# Side-chain replacements in a nanobody against an Rrf2 family regulator

The target is a bacterial Rrf2 family transcriptional regulator.

Target sequence: MRLSSKGRYGVRAMLDVAVHEGIGPVSVKSISQREGISLNYLEQIFNQLRKAGLVKSVRGPGGGFLLSLRAREIKIMDIMKALKEAVTPVYCLDNKKKAHCKYITDCSPRLLWRELGDKIKEVLEKTSLEDLLEKSRKTSSLSQPETNTSFKFKERIK

Starting nanobody sequence: QVQLVESGGGLVRPGGSLRLSCAASGSNVIFSYMGWYRQAPGKQRELVARILITGSPSYADSVKGRFTISRDNAKNAVYLQMNSLKPEDTAVYYCNALSQDDQGPEYWGQGTQVTVSS

Co-folded model of the target and the binder:
């Protein structure tokens, strides 16, 4: 099971807006520079996020995005739905892809995957963008004595 | 011109139920979200519930488990089922919607009174 890059980048982009919007609208260019995500890809992501009501665009040369809701009101599942990300562990749990699974009548493994899928949805539905902000602040505080680039380090290893 | 028209408010006893409705008139505007705010006398307007075009709801902590928001995209309408009403739910309830258009405006209804009292 794997979230697509769109889902991962969508969450990172929304978190970046939440961190920086206090000074004003957050430009897609600035997010691209901070997060290492291509500008074209972010523009596609932000168009979907705006259409779903998670961000508002601001006109002008210094334009950008603001959250349309408070960070505590934005669930990670909202971001996944806005980006049309499937969050099921296997194809046969995705109602849109049910016809592709030859083994849909295999009750035992399917029950396991259903339970896993339900737990994933529960976590995403209960986790807010504010929860991630709080975790990010604690992680940054704990790692201040060292340069912590855990997302950066993970990308280097890959 | 888009107008949001609320209905379904009224007087109800504690523990009772009401269903608020709000419909947009005279427009083909698509809303990225629709929702409900409320304002009690002397208090600031507060979010009650909001539902995204994706169907994802969000609720204020004070109403979770008692209120249910839903929307009908074909009718351009939003509904609030309010169960187990308390005197603290007494307020004017306002329909709210955000246009999906780039730079699109936010719309507000004129409000409907909900009173919960013996």
């Amino acid at each position: 099971m794997r979230l697509s890059s769109k889902g991962r980048y969508g969450v990172r982009a929304m978190l970046d807006v939440a961190v920086h919007e206090g000074i004003g609208p957050v430009s897609v260019k600035s997010i691209s520079q901070r997060e290492g995500i291509s500008l074209n890809y972010l523009e596609q992501i932000f168009n979907q996020l705006r259409k779903a009501g998670l961000v508002k665009s601001v006109r002008g040369p210094g334009g950008g995005f603001l959250l349309s809701l408070r960070a505590r009101e934005i669930k990670i599942m909202d971001i996944m739905k806005a980006l049309k990300e499937a969050v099921t562990p296997v194809y046969c749990l995705d109602n849109k892809k049910k016809a592709h699974c030859k083994y849909i009548t295999d009750c035992s493994p399917r029950l396991l995957w259903r339970e896993l899928g339900d737990k994933i949805k529960e976590v995403l539905e209960k986790t807010s963008l504010e929860d991630l902000l709080e975790k990010s602040r604690k992680t940054s505080s704990l790692s201040q004595p060292e340069t912590n680039t855990s997302f950066k380090f993970k990308e280097r290893i890959k | 011109q888009v107008q949001l028209v609320e209905s379904g408010g009224g007087l109800v006893r504690p523990g009772g139920s009401l269903r608020l409705s709000c419909a947009a008139s005279g427009s083909n505007v698509i809303f990225s979200y629709m929702g409900w705010y409320r304002q009690a006398p002397g208090k600031q307007r507060e979010l009650v519930a909001r539902i995204l075009i994706t169907g994802s709801p969000s609720y204020a902590d004070s109403v979770k488990g008692r209120f249910t928001i839903s929307r009908d995209n074909a009718k351009n309408a939003v509904y609030l089922q309010m169960n187990s009403l308390k005197p603290e739910d007494t307020a004017v309830y306002y329909c709210n919607a955000l246009s999906q258009d780039d730079q699109g405006p936010e719309y507000w209804g004129q409000g409907t009174q909900v009173t919960v009292s013996s």

All structures and effects on binding described here are computed, and none has been tested by experiment.

## 1. Mutant G104Q

If G104Q is made in CDR3, the binder is predicted to bind the target better. Glycine at position 104 (numbered sequentially along the chain) makes no lasting contact, whereas glutamine lies against target R50 and K56 and hydrogen-bonds to the backbone of target V55 and S57, as well as to the S57 side chain. The gain plausibly comes from an amide that reaches the polar groups of this target strand.

Elsewhere, binder S32 gains hydrogen bonds to the target backbone at R50 and K51, binder L98 meets target K56, and binder Q103 loses a hydrogen bond to target S57. This mutant becomes the parent sequence.

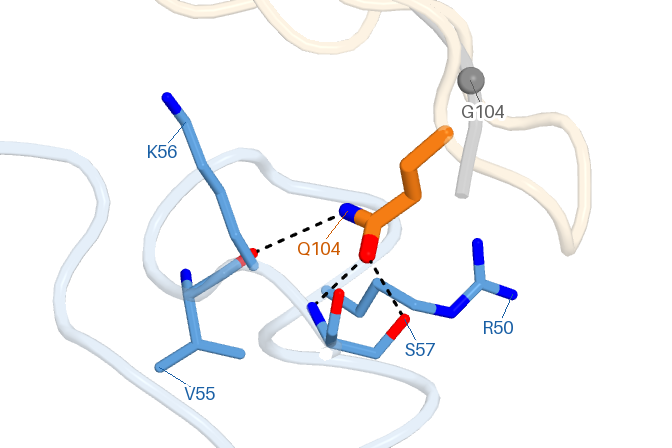
G104Q is shown with the old residue in gray, the new side chain in orange, and target R50, V55, K56 and S57 in blue. Throughout, dashed lines are the polar contacts of just the one model drawn; a bond that most other predictions lack is treated as absent in the text.

## 2. Mutant D102P

Modeling suggests that D102P, compared with the parent sequence, greatly loosens binding. In CDR3, D102 forms a salt bridge with target R50 and a hydrogen bond from its own backbone to target R59. The mutant cannot be placed reliably on the target, so its contacts are unknown. Proline removes both the charge and the backbone NH and also restricts the loop, but this result cannot separate those effects. The parent is kept.

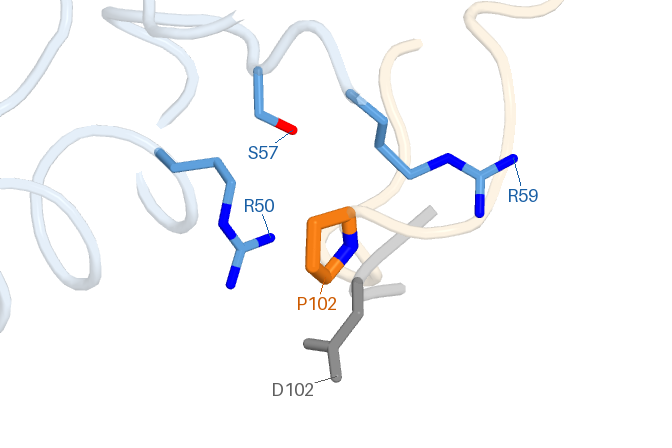
D102P is shown with target R50, S57 and R59.

## 3. Mutant L52Y

With L52Y, the binder is expected to bind far less tightly. This CDR2 leucine rests against target L54 and D78, and the tyrosine mutant yields no dependable binding arrangement. One possibility is that the larger ring, with its polar hydroxyl, fits poorly in a space suited to a compact hydrophobic group. Leucine stays.

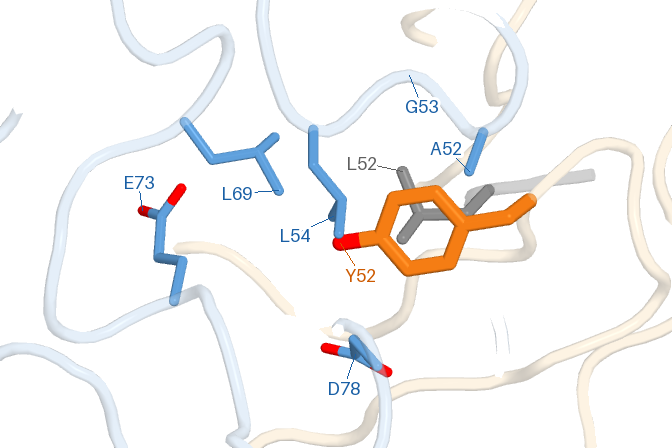
L52Y is shown with target A52, G53, L54, L69, E73 and D78.

## 4. Mutant S58F

Introducing S58F into the binder increases its predicted affinity. Serine at this CDR2 position only grazes target E73, while phenylalanine lies against target E73 and K75. Charged side chains have nonpolar stretches of carbon, which a broad ring probably covers better than serine can.

Binder Y33 also gains contact with target L69, binder L47 meets target E73, and binder R50 trades a hydrogen bond to the target backbone at S68 for one at E73. Binder S32 loses its bonds to the target backbone. S58F joins G104Q in the parent sequence.

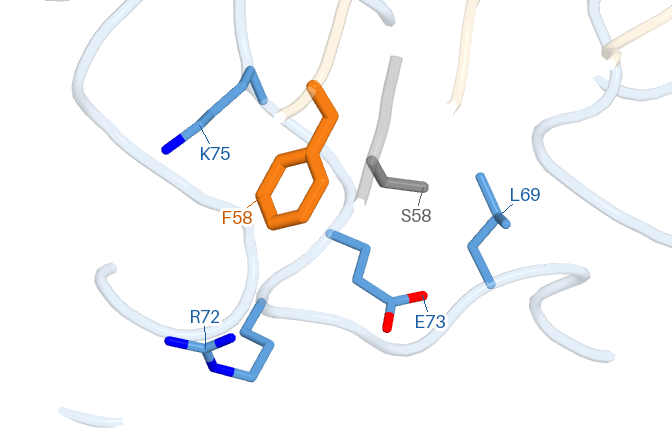
S58F is shown with target L69, R72, E73 and K75.

## 5. Mutant D102P on the G104Q/S58F parent

For binding to the target, D102P is again predicted to be very harmful. In this parent, D102 only brushes target S57 and R59, and proline makes similarly faint contact with these and target R50. The clearer losses lie elsewhere in CDR3: L98 leaves target K56, and Q104 loses its contact with target R50 and its hydrogen bond to the target V55 backbone. Proline may therefore act by changing how the loop presents its other residues. The replacement is set aside.

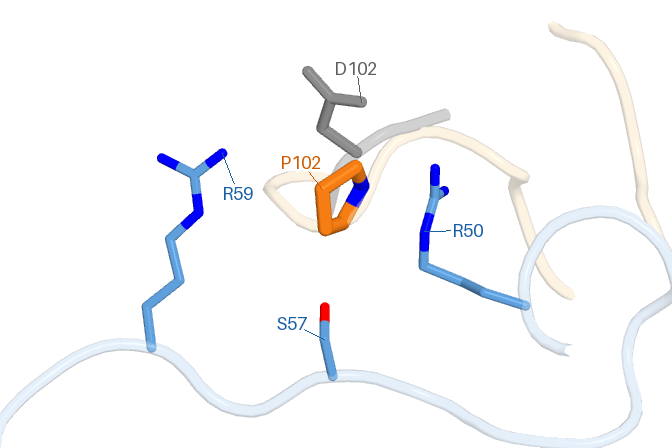
D102P on the G104Q/S58F parent is shown with target R50, S57 and R59.

## 6. Mutant L52N

If L52N is made, the binder is predicted to bind far worse. Asparagine is close in size to the leucine that sits against target L54 and D78, but it is polar, and no trustworthy complex emerges. Taken with L52Y, this suggests that the position depends on both leucine's shape and its hydrophobicity. The parent is unchanged.

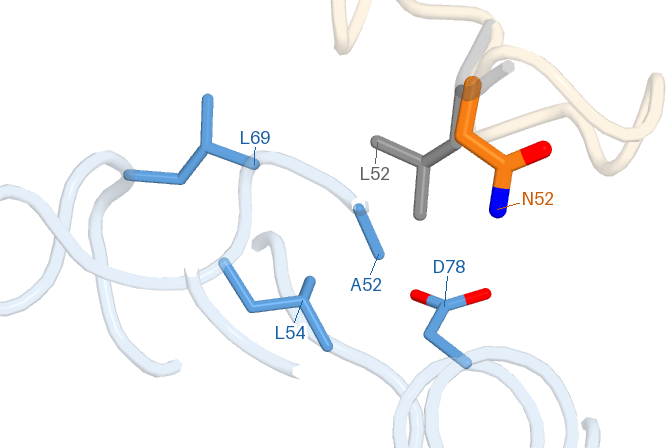
L52N is laid onto the parent's pose, with target A52, L54, L69 and D78.

## 7. Mutant P57I

The modeled complex suggests that P57I tightens binding relative to the parent sequence. Neither proline nor isoleucine at this CDR2 position touches the target consistently, so direct contacts do not explain the gain.

Elsewhere, binder S32 recovers its hydrogen bonds to the backbone of target R50 and K51, and binder Y33 exchanges contact with target L69 for a hydrogen bond to target K56. Target E73 loses its contact with binder L47 and its hydrogen bond from binder R50. Removing proline may let CDR2, and with it the interface, settle differently. P57I is carried forward.

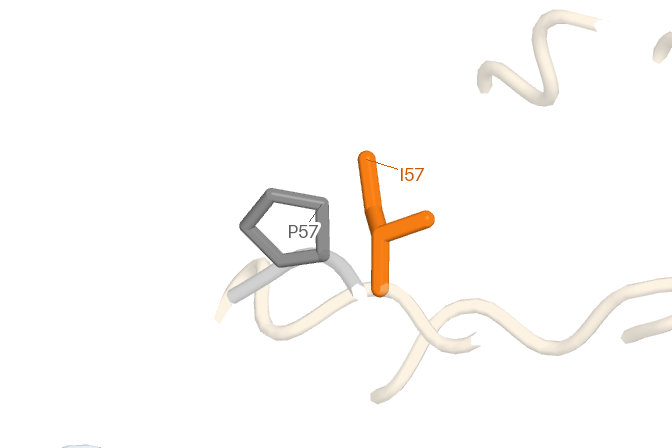
P57I is shown with no target residue close enough to be drawn.

## 8. Mutant D102P on the G104Q/S58F/P57I parent

With D102P in this parent, the binder is expected to bind about as tightly as before. Aspartate's salt bridge to target R50 and backbone hydrogen bond to target R59 give way to a proline ring resting on target R50. Binder L98 loses contact with target K56, and binder D101 and Q104 lose interactions with target R50.

The ring's contact may compensate, although the contacts do not fully explain why a replacement so costly in earlier parents is tolerated here. Its effect appears to depend on the surrounding sequence. As it offers no gain, D102 is retained.

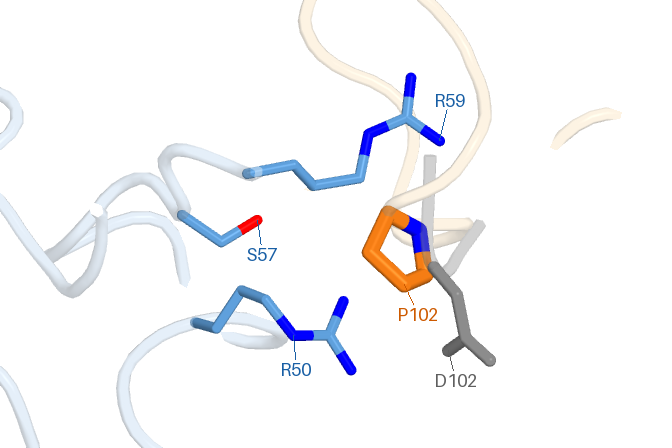
D102P on the G104Q/S58F/P57I parent is shown with target R50, S57 and R59.

## 9. Mutant Y33L

Introducing Y33L leaves the binder's computed affinity essentially unchanged. In CDR1, tyrosine lies against target G53 and K56 and hydrogen-bonds to that lysine, whereas leucine touches target L69.

Binder S32 loses its hydrogen bonds to the target backbone, but binder L47 gains contact with target E73. Binder R50 moves its hydrogen bond from the backbone of target S68 to that of E73 and gains a salt bridge with target D78. The exchanges seem to balance, and the parent keeps Y33.

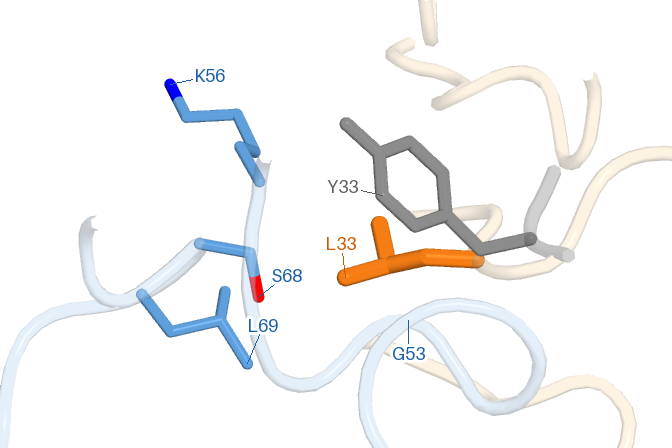
Y33L is shown with target G53, K56, S68 and L69.

## 10. Mutant I53D

For binding to the target, I53D is predicted to be strongly detrimental. Both side chains at this CDR2 position make only glancing contact with target K51 and A52, and aspartate forms no salt bridge with the lysine. Farther away, binder F58 loses contact with target D78, and binder L98 with target K56. The local contacts explain little, though isoleucine may support the loop's shape in a way that a charged residue cannot. I53 stays.

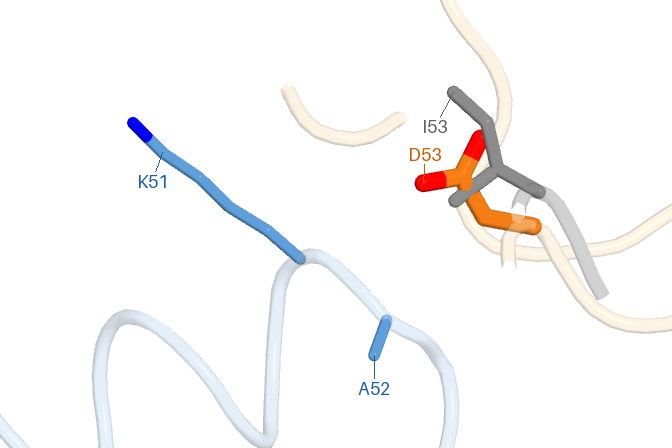
I53D is shown with target K51 and A52.

## 11. Mutant T54E

If T54E is made, the binder is expected to bind much worse. This CDR2 threonine fits against the helical target residues A52 and K81, and glutamate gives up that fit for a salt bridge with target K84.

Binder S32 loses its hydrogen bond to target K51, binder Y33 moves from target K56 to L69, and binder L47 and R50 engage target E73. A surface salt bridge competes with water, and here it probably cannot repay the lost close contacts. The parent retains T54.

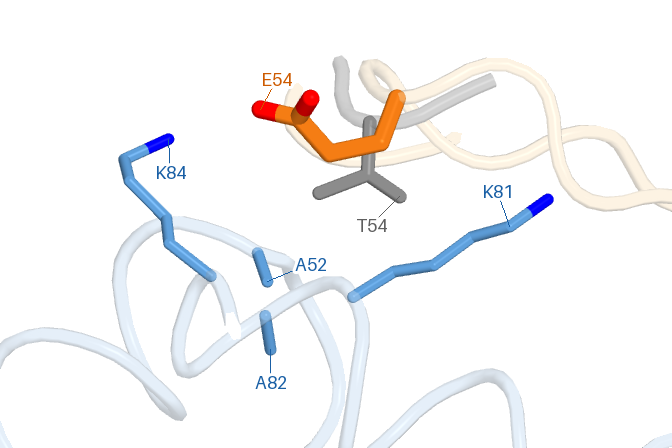
T54E is shown with target A52, K81, A82 and K84.

## 12. Mutant S32R

The modeled complex suggests that S32R loosens binding compared with the parent sequence. The small CDR1 serine hydrogen-bonds to the backbone of target R50 and K51. Arginine keeps the former bond and touches target R50, K51 and G53, but it brings its positive charge close to that of target R50.

The binder shifts on the target, with its Y33 leaving target K56 for S68 and L69. Added bulk and charge repulsion are both plausible causes. Serine is kept.

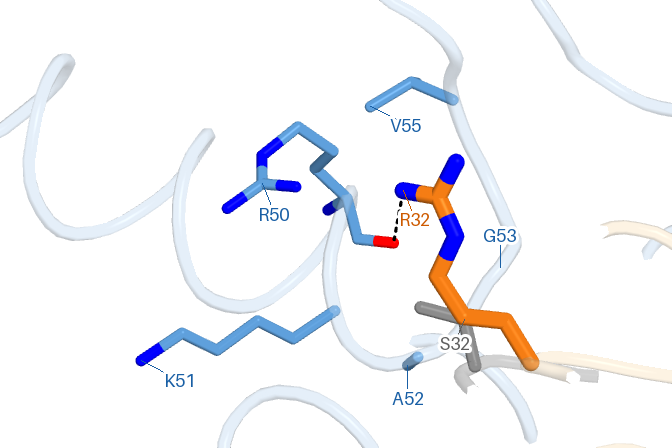
S32R is shown with target R50, K51, A52, G53 and V55.

## 13. Mutant F58I

With F58I, the binder is expected to bind less tightly. In the current parent, F58 spans target L69, E73 and D78, while isoleucine reaches only L69 and E73. Binder Y33 also stops lying against target K56, and binder D102 loses its backbone hydrogen bond to target R59. Hydrophobicity alone seems insufficient without the ring's reach, and F58 remains.

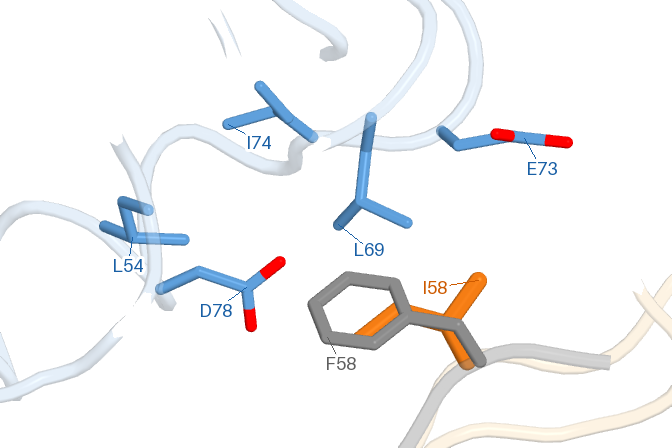
F58I is shown with target L54, L69, E73, I74 and D78.

## 14. Mutant Y33N

Introducing Y33N sharply decreases the binder's predicted affinity. Asparagine hydrogen-bonds to the backbone of target G53 but gives up tyrosine's interactions with target K56. As with Y33L, binder S32 and R50 lose their existing bonds to the target backbone and binder L47 meets target E73, but this time binder R50 gains nothing in return. Since leucine is tolerated, position 33 appears to need a sizable nonpolar surface more than a hydrogen bond. Tyrosine stays.

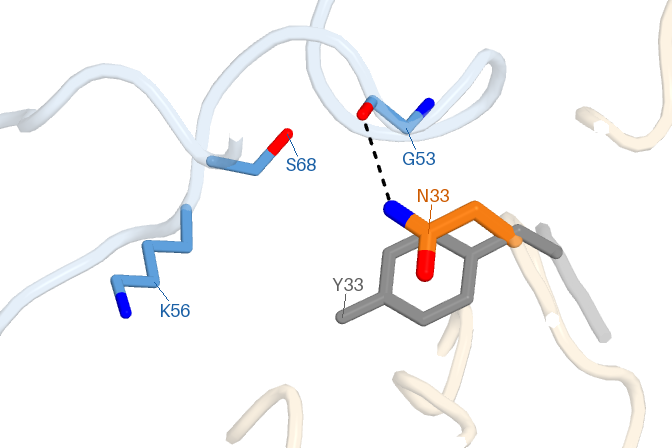
Y33N is shown with target G53, K56 and S68.

## 15. Mutant F58S

For binding to the target, the reversion F58S is computed to be very harmful. Serine touches target L69 and hydrogen-bonds to target E73, but no longer reaches target D78. Binder Y33 also loses its hold on target K56, and binder D101 its backbone hydrogen bond to target R50. The predicted order of phenylalanine, then isoleucine, then serine suggests that this site rewards broad nonpolar coverage. The parent keeps F58.

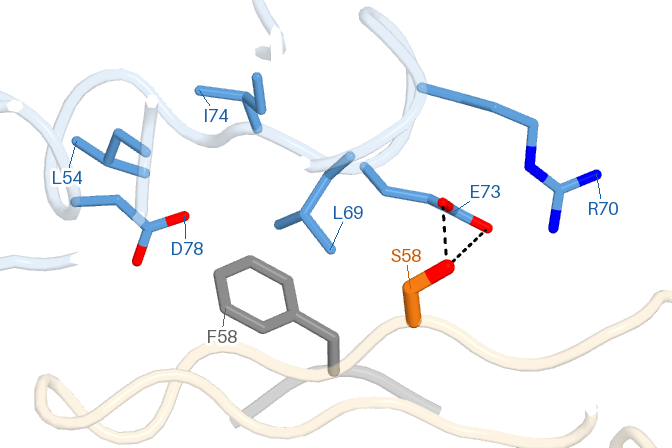
F58S is shown with target L54, L69, R70, E73, I74 and D78.

## 16. Mutant Q103S

If Q103S is made, the binder is predicted to bind about equally well. Either residue at this CDR3 position only skims target R59, which may explain the tolerance. Binder D102 gains close contact with target R50, while binder D101 loses its hydrogen bond to that residue and binder Y33 disengages from target K56. The replacement is not adopted.

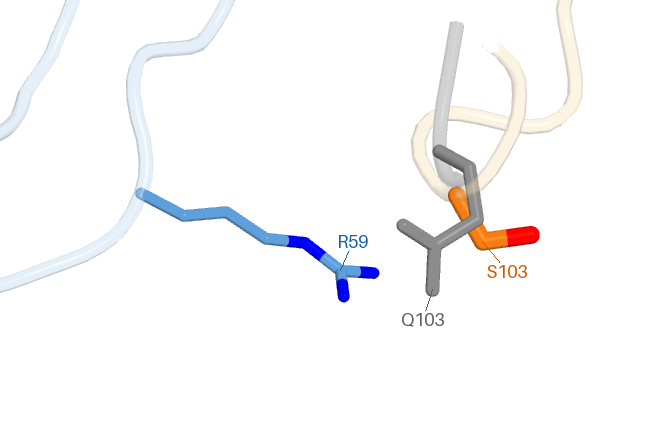
Q103S is shown with target R59.

## What the target wants from a binder

The best design overall is P57I/S58F/G104Q. It is predicted to bind far better than the starting nanobody, and its interface is modeled with confidence.

Final sequence: QVQLVESGGGLVRPGGSLRLSCAASGSNVIFSYMGWYRQAPGKQRELVARILITGSIFYADSVKGRFTISRDNAKNAVYLQMNSLKPEDTAVYYCNALSQDDQQPEYWGQGTQVTVSS

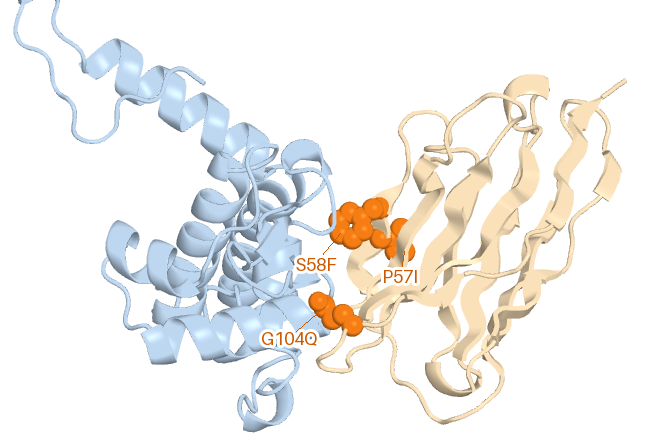
The final complex is shown with the target in pale blue, the binder in pale orange, and the side chains that differ from the start as orange spheres.

In CDR3, the predictions favor a glutamine at 104 that can hydrogen-bond to the target strand at V55 and S57. Around it, binder D102 and E106 form salt bridges with target R50 and K56, respectively, while binder L98, Q100 and D101 add contacts to the basic patch of target R50, K51 and K56. Of these supporting residues, only D102 has been varied. Binder position 103 accepts either glutamine or serine.

In CDR2, the predictions favor close, largely nonpolar fit: leucine at 52 against target L54, threonine at 54 against target A52 and K81, and phenylalanine at 58 across target L69, E73 and D78. Isoleucine is preferred at binder positions 53 and 57 despite little or no direct contact. In CDR1, they favor a small hydrogen-bonding serine at 32 and a substantial hydrophobic side chain, tyrosine or leucine, at 33.

The models argue against giving the binder tyrosine or asparagine at 52, acidic residues at 53 or 54, arginine at 32, or small polar residues at 33 or 58. Proline at 102 is at best neutral and can be very costly, depending on the parent. Across these mutants, a new hydrogen bond or salt bridge from the replaced side chain generally does not make up for lost packing in predicted binding.